Side-chain replacements in a minibinder against a DUF2190 domain protein

The target, a DUF2190 domain-containing protein from Gammaproteobacteria: MSALAEREGRKRDYPVKAGAVIAPNTPAVLVSGYLTTVDVLTGIAAGVTTFEVDNSLGADGAARAEVVTGEHKFSNAGDITIAHVGQTAYFVTDGQVSISDDTATRNAAGKITQVDVNGVWVSVGV

The starting minibinder, 66 residues long: SPPPADPNDPEYQAYRRMAMERLRANRRGETPPSSYFLPAEMSEAEIARNREISRQVREEVYAEEA

Predicted complex (target, then binder):
């Protein structure tokens, strides 16, 4: 057998970037393998936190956070329509997404899976 | 704003216990245990509840360390 283990489930646990504070139920990104807020560029969307993590005084990896991967709903910046299902959404804030990366100033949130009148479903996670 | 969370609610108590466990483990430099919850959908009230619980838990633990 060439693999060491397998798992089921959508929960992941990541070390947290130095100085980061991430609210509960909030999308978060990985930068150089450390979890931080979605406004930090070159981030890879890892999931949505279950609990708060406070690494405000710690070095990289001094705290760890749990995220849940999969479909999460965000506010629509006003430019996403059903024609965009299957395309990448980008974080405007930790609660809002747009179809535009604003000339590479926004992190990708994930693929748009459904659009309705009160928000946008996005598949978040690695 | 949402009404104040009901601390007698079993879901409130379960979330608080897990939040406390994770925070204390992080403060000891230990890997926090995986949570028991897999929330299906989150209302605005539930998100606000979790943020308030997190604030209370953080204040309690940091006061102990002071």
């Amino acid at each position: 057998m060439s693999a060491l283990a397998e798992r089921e489930g959508r929960k992941r646990d990541y070390p947290v970037k130095a100085g980061a504070v991430i609210a509960p139920n909030t999308p978060a990104v990985l930068v150089s393998g450390y979890l931080t807020t979605v406004d930090v560029l070159t981030g890879i969307a890892a999931g949505v936190t279950t609990f708060e993590v406070d690494n405000s005084l710690g070095a990289d990896g001094a705290a760890r956070a749990e995220v849940v991967t999969g479909e999460h709903k965000f506010s629509n910046a006003g430019d996403i329509t059903i024609a965009h299902v299957g395309q990448t959404a980008y974080f405007v804030t930790d609660g809002q997404v747009s179809i535009s990366d604003d000339t590479a100033t926004r992190n990708a949130a994930g693929k748009i899976t459904q659009v309705d009148v009160n928000g946008v479903w996005v598949s978040v996670g690695v | 704003s949402p009404p104040p969370a009901d601390p007698n609610d079993p879901e409130y108590q379960a979330y608080r216990r897990m939040a406390m466990e994770r925070l204390r483990a992080n403060r000891r430099g230990e890997t926090p245990p995986s949570s028991y919850f897999l929330p299906a959908e989150m209302s605005e009230a539930e998100i606000a509840r979790n943020r308030e619980i997190s604030r209370q838990v953080r204040e309690e633990v940091y006061a102990e360390e002071a």

The target site combines a loop bearing Thr50, Phe51, Glu52 and Asp54 with nearby Pro24, Asn25, Arg10, Lys11 and the stretch from Ala62 to Val68. The binder meets it with two helices and their connecting loop. All structures and outcomes here are computed, and none has been confirmed by experiment. Each round alters the parent, the best design so far, which stays in place unless a variant beats it.

If you tried S54F in the binder, what outcome for binding would you anticipate? A large predicted decline. Ser54, on the binder's second helix, rests against target Glu52. The variant cannot be placed reliably, so crowding by the much larger ring is only an inference.

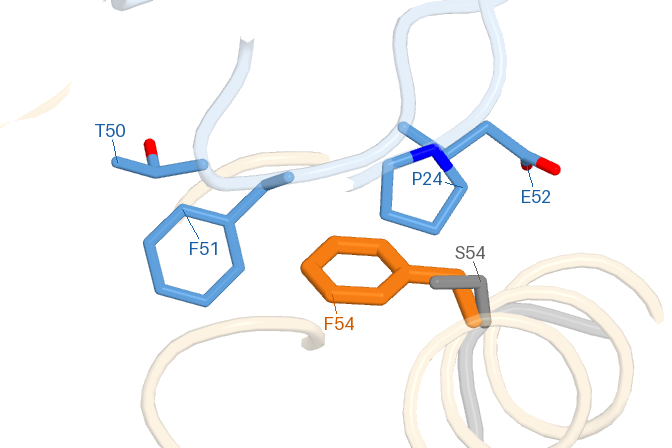
S54F laid onto the parent's pose near target Pro24, Thr50, Phe51 and Glu52, with the old side chain gray, the new one orange and target residues blue. Throughout, dashed lines are the polar contacts of just the one model drawn; the text goes by what most predictions agree on, which may be fewer bonds.

With S35G+M42Q, is binding tightened or loosened? Loosened, by the look of the model. The binder's loop residue Ser35 hydrogen-bonds to target Lys11 and Glu66 and touches Phe51, whereas glycine only grazes Lys11. Gln42 gains a hydrogen bond to target Asn25, which methionine hardly reached, but this apparently cannot offset the loss.

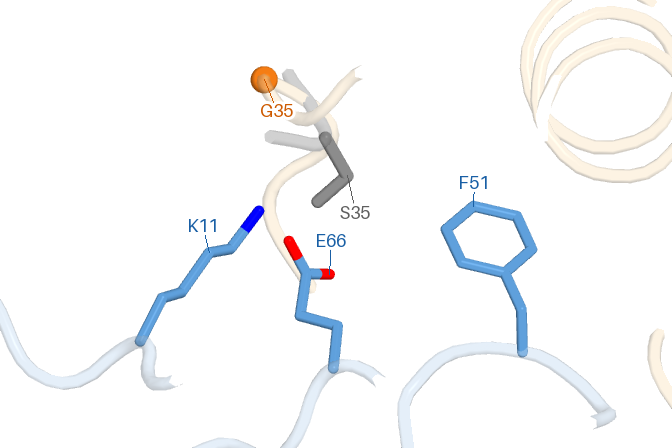
S35G with target Lys11, Phe51 and Glu66.

Does A19Y+N50L help or hurt? Neither, as predicted. Tyr19, on the binder's first helix, lies against target Phe51 as alanine did. Leu50, on the second, keeps contact with target Pro24 but cannot make asparagine's hydrogen bond to Asn25. The two effects may be small or may cancel, and the parent stays.

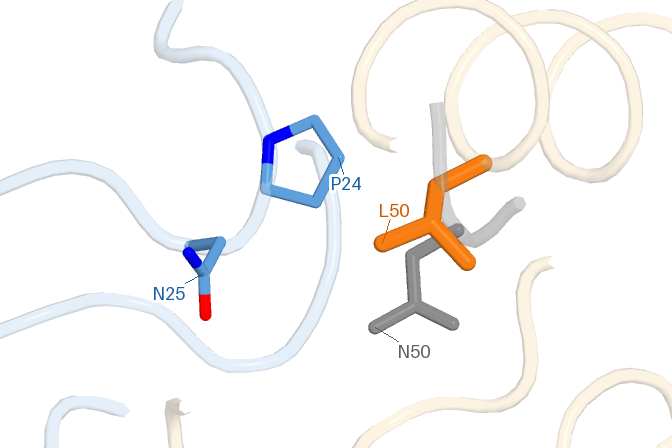
N50L with target Pro24 and Asn25.

What would you anticipate from S35L+F37Q? A large decline in predicted binding. Both new loop residues merely brush target Lys11. Ser35's hydrogen bonds to Lys11 and Glu66 disappear, as does Phe37's backbone bond to Lys11. Binder Tyr36 picks up a backbone bond there instead, suggesting that the loop has shifted.

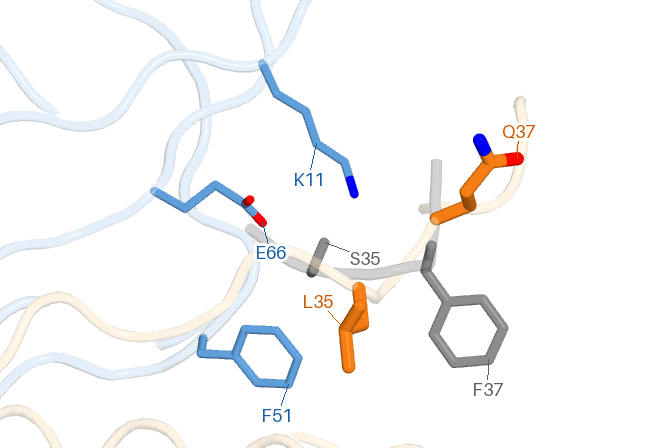
S35L+F37Q with target Lys11, Phe51 and Glu66.

With Y15V+R22Q, is the hold tightened or loosened? Greatly loosened, the model suggests. In the parent's first helix, both residues lean on target Phe51, while Tyr15 hydrogen-bonds to the Thr50 backbone and Arg22 forms a salt bridge with Asp13. Valine lacks the hydroxyl and glutamine the charge, but no dependable structure emerges to show which matters more.

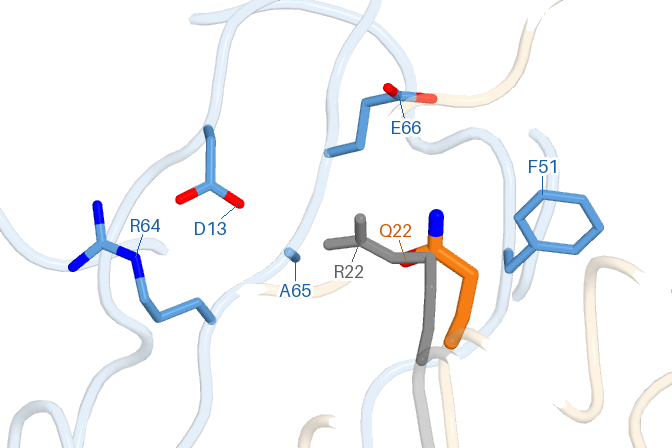
R22Q with target Asp13, Phe51, Arg64 and Glu66.

Does L38D help or hurt? It is predicted to help. Leucine in the binder's loop lies against target Lys11, whereas aspartate forms a salt bridge with Arg10. Binder Pro39 also settles against target Asn25, Val48 and Thr50. An acid probably suits this basic patch and helps seat the loop. This variant becomes the parent.

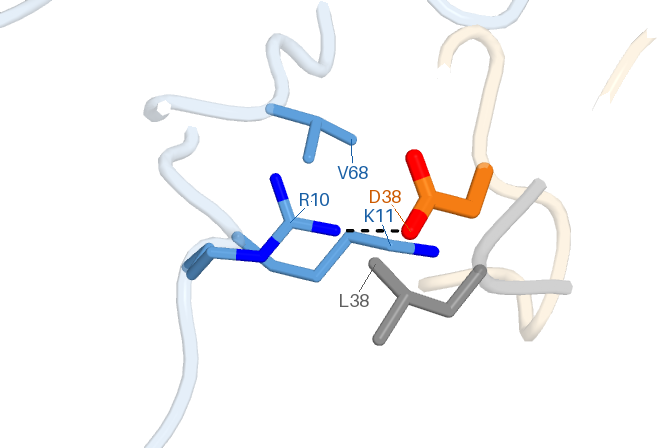
L38D with target Arg10, Lys11 and Val68.

If you tried A19V, what would you expect? A steep decline in computed binding. Binder Ala19 sits against target Phe51, and with valine the model finds no convincing arrangement. Size alone is a poor explanation, since tyrosine was accommodated earlier. Valine's branching close to the backbone may fit this helical position badly.

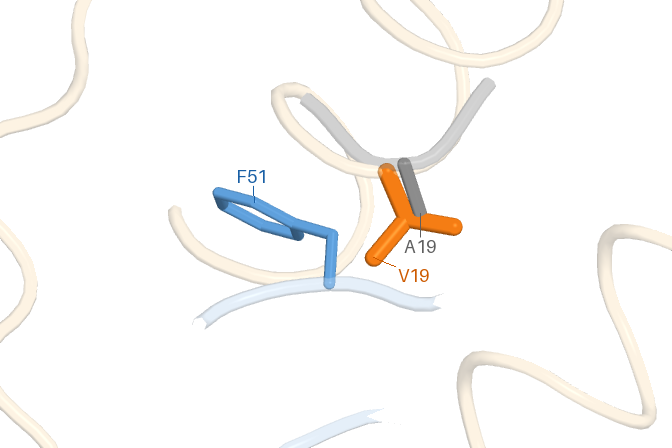
A19V with target Phe51.

With M18E+R22N, is binding tightened or loosened? Much loosened, in the prediction. Both first-helix positions still touch target Phe51, and Asn22 adds a hydrogen bond to the Glu52 backbone. However, binder Tyr15 loses its bond to target Thr50, and binder Asn26 and Arg27 now reach target Asp54. The helix seems to slide, perhaps because the more polar or shorter side chains cover Phe51 poorly.

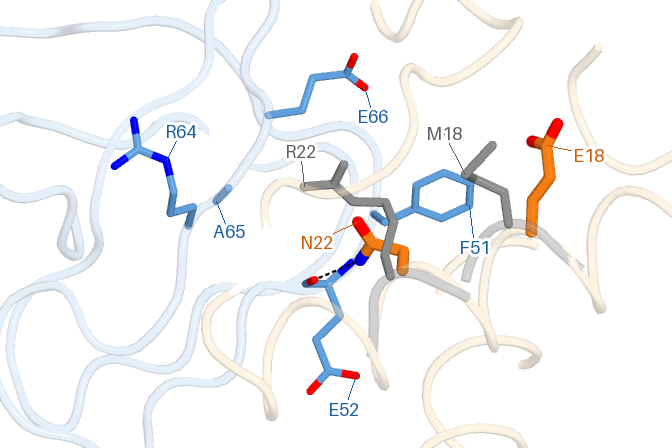
M18E+R22N with target Phe51, Glu52, Arg64 and Glu66.

Does N50L+R51K help or hurt? It is expected to hurt. Both second-helix replacements touch target Pro24, but Asn50's hydrogen bond to target Asn25 and Arg51's to target Thr26 are gone. Binder Pro39 also leaves target Asn25 and Val48. These losses plausibly outweigh a new salt bridge from binder Glu41 to target Lys73.

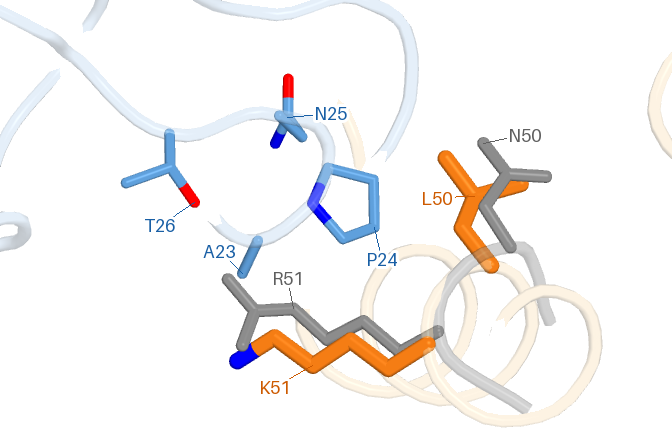
N50L+R51K with target Pro24, Asn25 and Thr26.

What outcome would you anticipate for N26D? A large predicted decline. Asn26, on the binder's first helix, touches target Ala63 and hydrogen-bonds to the Arg64 backbone. The variant has no trustworthy placement. Aspartate has nearly the same shape but cannot donate a hydrogen bond, a likely problem if the partner is a backbone carbonyl.

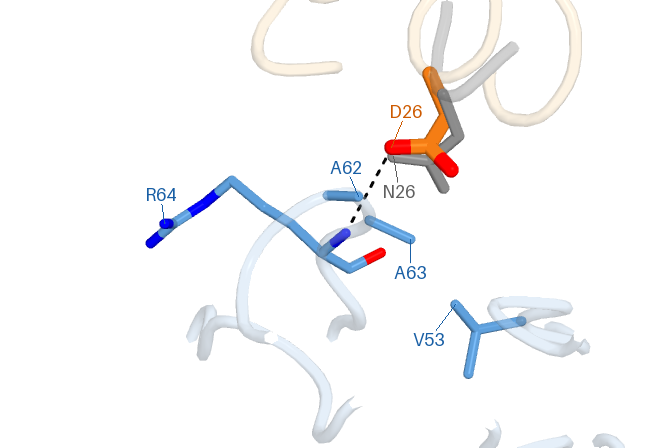
N26D with target Val53, Ala62, Ala63 and Arg64.

With P39L, is binding tightened or loosened? Loosened, going by the model. Leucine keeps the loop proline's contacts with target Val48, Thr50 and Val68 but loses Asn25, and the salt bridge from binder Asp38 to target Arg10 breaks. Proline's rigidity may be what holds its neighbor in position.

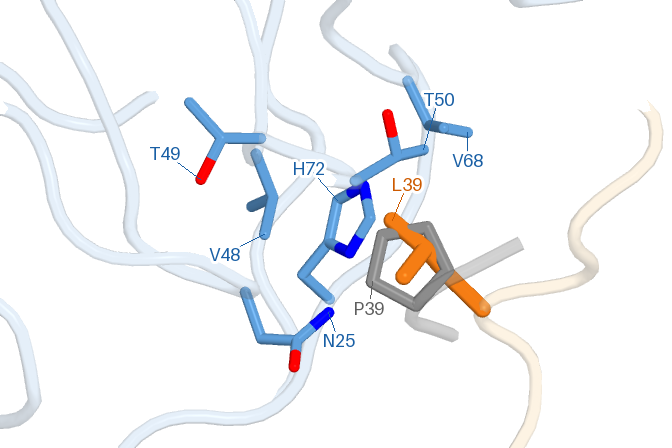
P39L with target Asn25, Val48, Thr50 and Val68.

Does N50K+Y62H help or hurt? It hurts badly in the prediction. On the binder's second helix, Lys50 lies along target Pro24 and Asn25 without asparagine's hydrogen bond. The shorter His62 makes no lasting contact, where tyrosine bonded to target Asp54. Either loss could contribute.

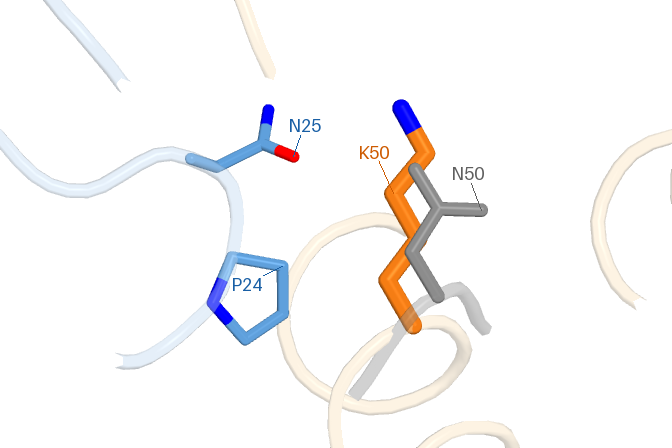
N50K with target Pro24 and Asn25.

If you tried R22E, what would you anticipate? A sharp decline in modelled binding. Glutamate still touches target Phe51, as the binder's arginine does in this parent, so the contacts explain little. The reversed charge may be repelled by nearby target Asp13 and Glu66.

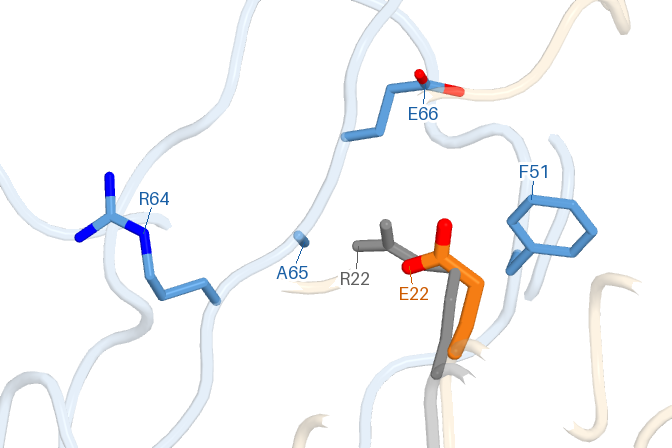
R22E with target Phe51, Arg64, Ala65 and Glu66.

With Y15E+A19E, is binding tightened or loosened? Severely loosened, by the look of the prediction, which yields no credible complex. Binder Tyr15 and Ala19 both lie against target Phe51. Placing two acids beside that nonpolar ring is probably costly, as is giving up tyrosine's bond to the target's Thr50 backbone.

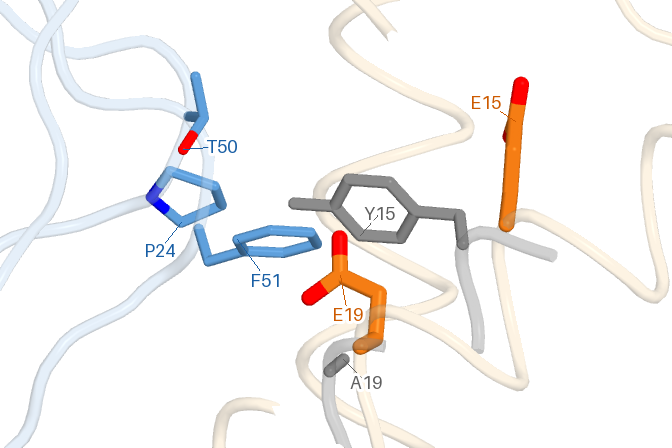
Y15E+A19E with target Pro24, Thr50 and Phe51.

Does Y15L help or hurt? It is predicted to hurt greatly. Leucine scarcely reaches target Phe51 and cannot hydrogen-bond to the Thr50 backbone. New hydrogen bonds elsewhere do not compensate. Nonpolar bulk alone seems insufficient at this binder position, which appears to need tyrosine's ring, its hydroxyl or both.

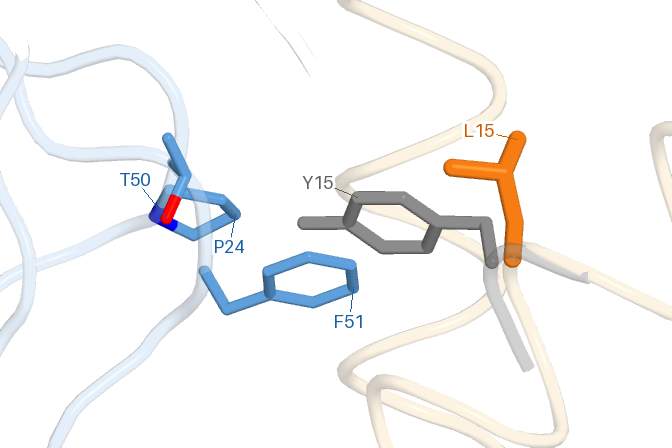
Y15L with target Pro24, Thr50 and Phe51.

What would you expect from R22W? A decline in predicted binding. Tryptophan keeps the binder's contact with target Phe51 and spreads onto Ala65 and Glu66, so lost packing is not the explanation. Arginine's positive charge may matter more near these acidic surroundings than added surface does.

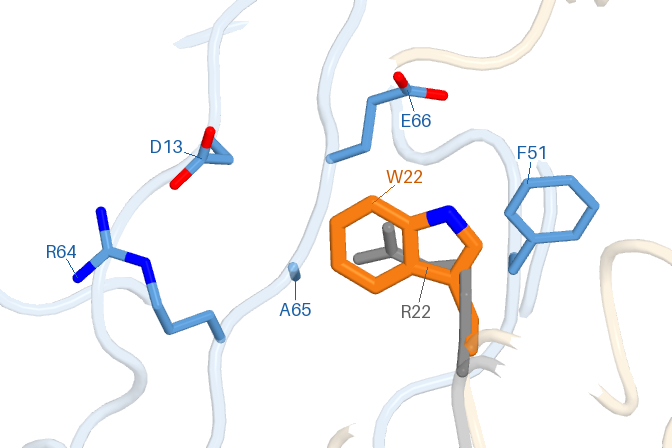
R22W with target Asp13, Phe51, Ala65 and Glu66.

With R58L, is the hold tightened or loosened? Loosened, the model indicates. Arg58, on the binder's second helix, lies against target Glu52 and forms a salt bridge with it. Leucine makes only glancing contact with Glu52 and Asp54, and presumably lacks the reach and charge this acidic edge favors.

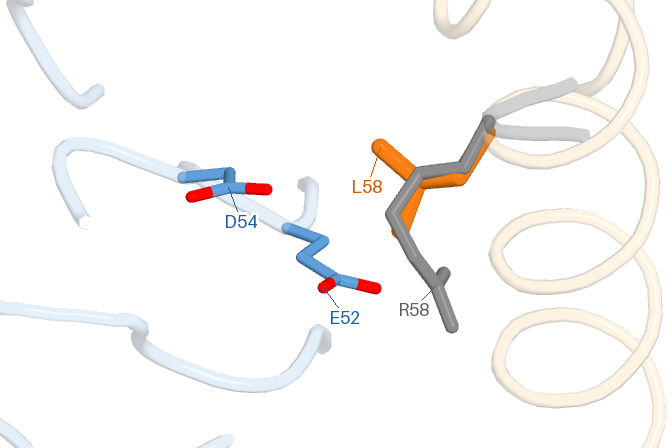
R58L with target Glu52 and Asp54.

Does A19M help or hurt? It hurts heavily, as computed. Methionine touches target Phe51 as alanine does, but binder Tyr15 loses its bond to target Thr50, and binder Asn26 lets go of target Ala63 and Arg64. The side chain may lever the first helix away, though why tyrosine was tolerated here, alongside N50L in an earlier parent, remains unclear.

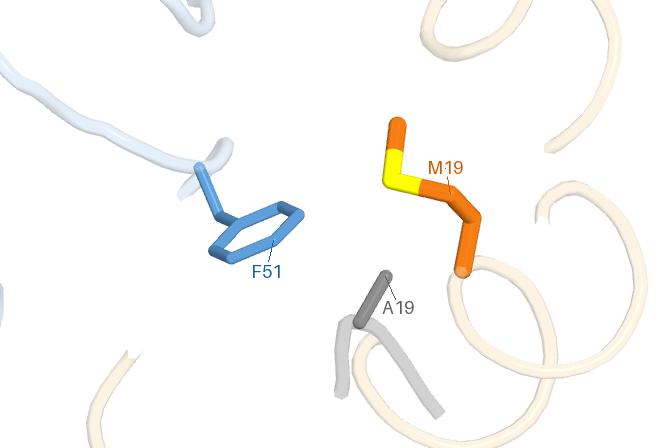
A19M with target Phe51.

If you tried F37Y+I47K, what outcome would you anticipate? A predicted improvement. In the binder's loop, Tyr37 keeps phenylalanine's backbone bond to target Lys11 and its contact with Phe51, and also reaches Thr50. On the second helix, Lys47 rests against target Asn25 as isoleucine did, while Ser54 gains contact with target Pro24. Slightly more polar surfaces may suit these spots, but neither replacement can be credited alone. Both are kept.

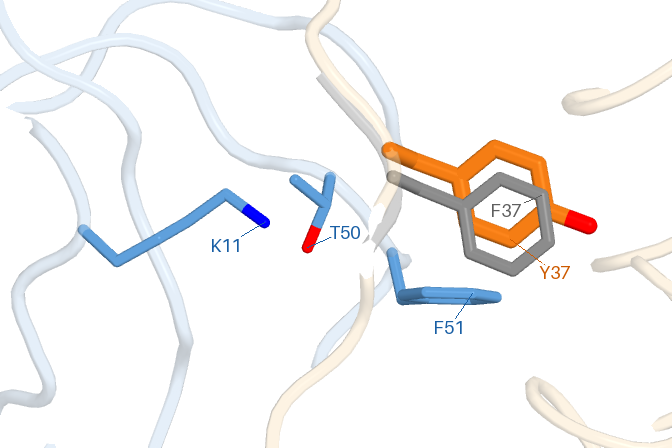
F37Y with target Lys11, Thr50 and Phe51.

The best design carries F37Y+L38D+I47K. It is predicted to bind far better than the starting design, with a confidently modelled interface.

Its sequence: SPPPADPNDPEYQAYRRMAMERLRANRRGETPPSSYYDPAEMSEAEKARNREISRQVREEVYAEEA

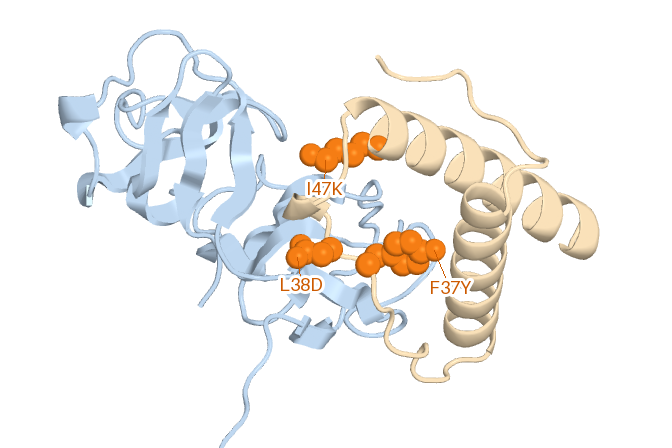
The whole final complex, with the target pale blue, the binder pale orange and side chains that differ from the start as orange spheres.

The predictions favor a binder that surrounds target Phe51 with Tyr15, Met18, Ala19 and Arg22, and that hydrogen-bonds to the target backbone through Tyr15 and Asn26. In the binder's loop, they favor a small polar Ser35 facing target Lys11 and Glu66, an aromatic residue at 37, an acidic Asp38 beside target Arg10 and a rigid Pro39. On the second helix, they favor a small residue at 54 and a positive Arg58 against target Glu52. Support for binder Lys47, Asn50 and Arg51 near target Pro24 and Asn25, and for binder Tyr62, is less direct because they were only changed in pairs.

The predictions disfavor acids around target Phe51 or at binder position 26, valine or methionine at 19, and large nonpolar replacements for Arg22, Ser54 or Arg58. In these models, extra contact is no substitute for a well-placed charge or hydrogen bond.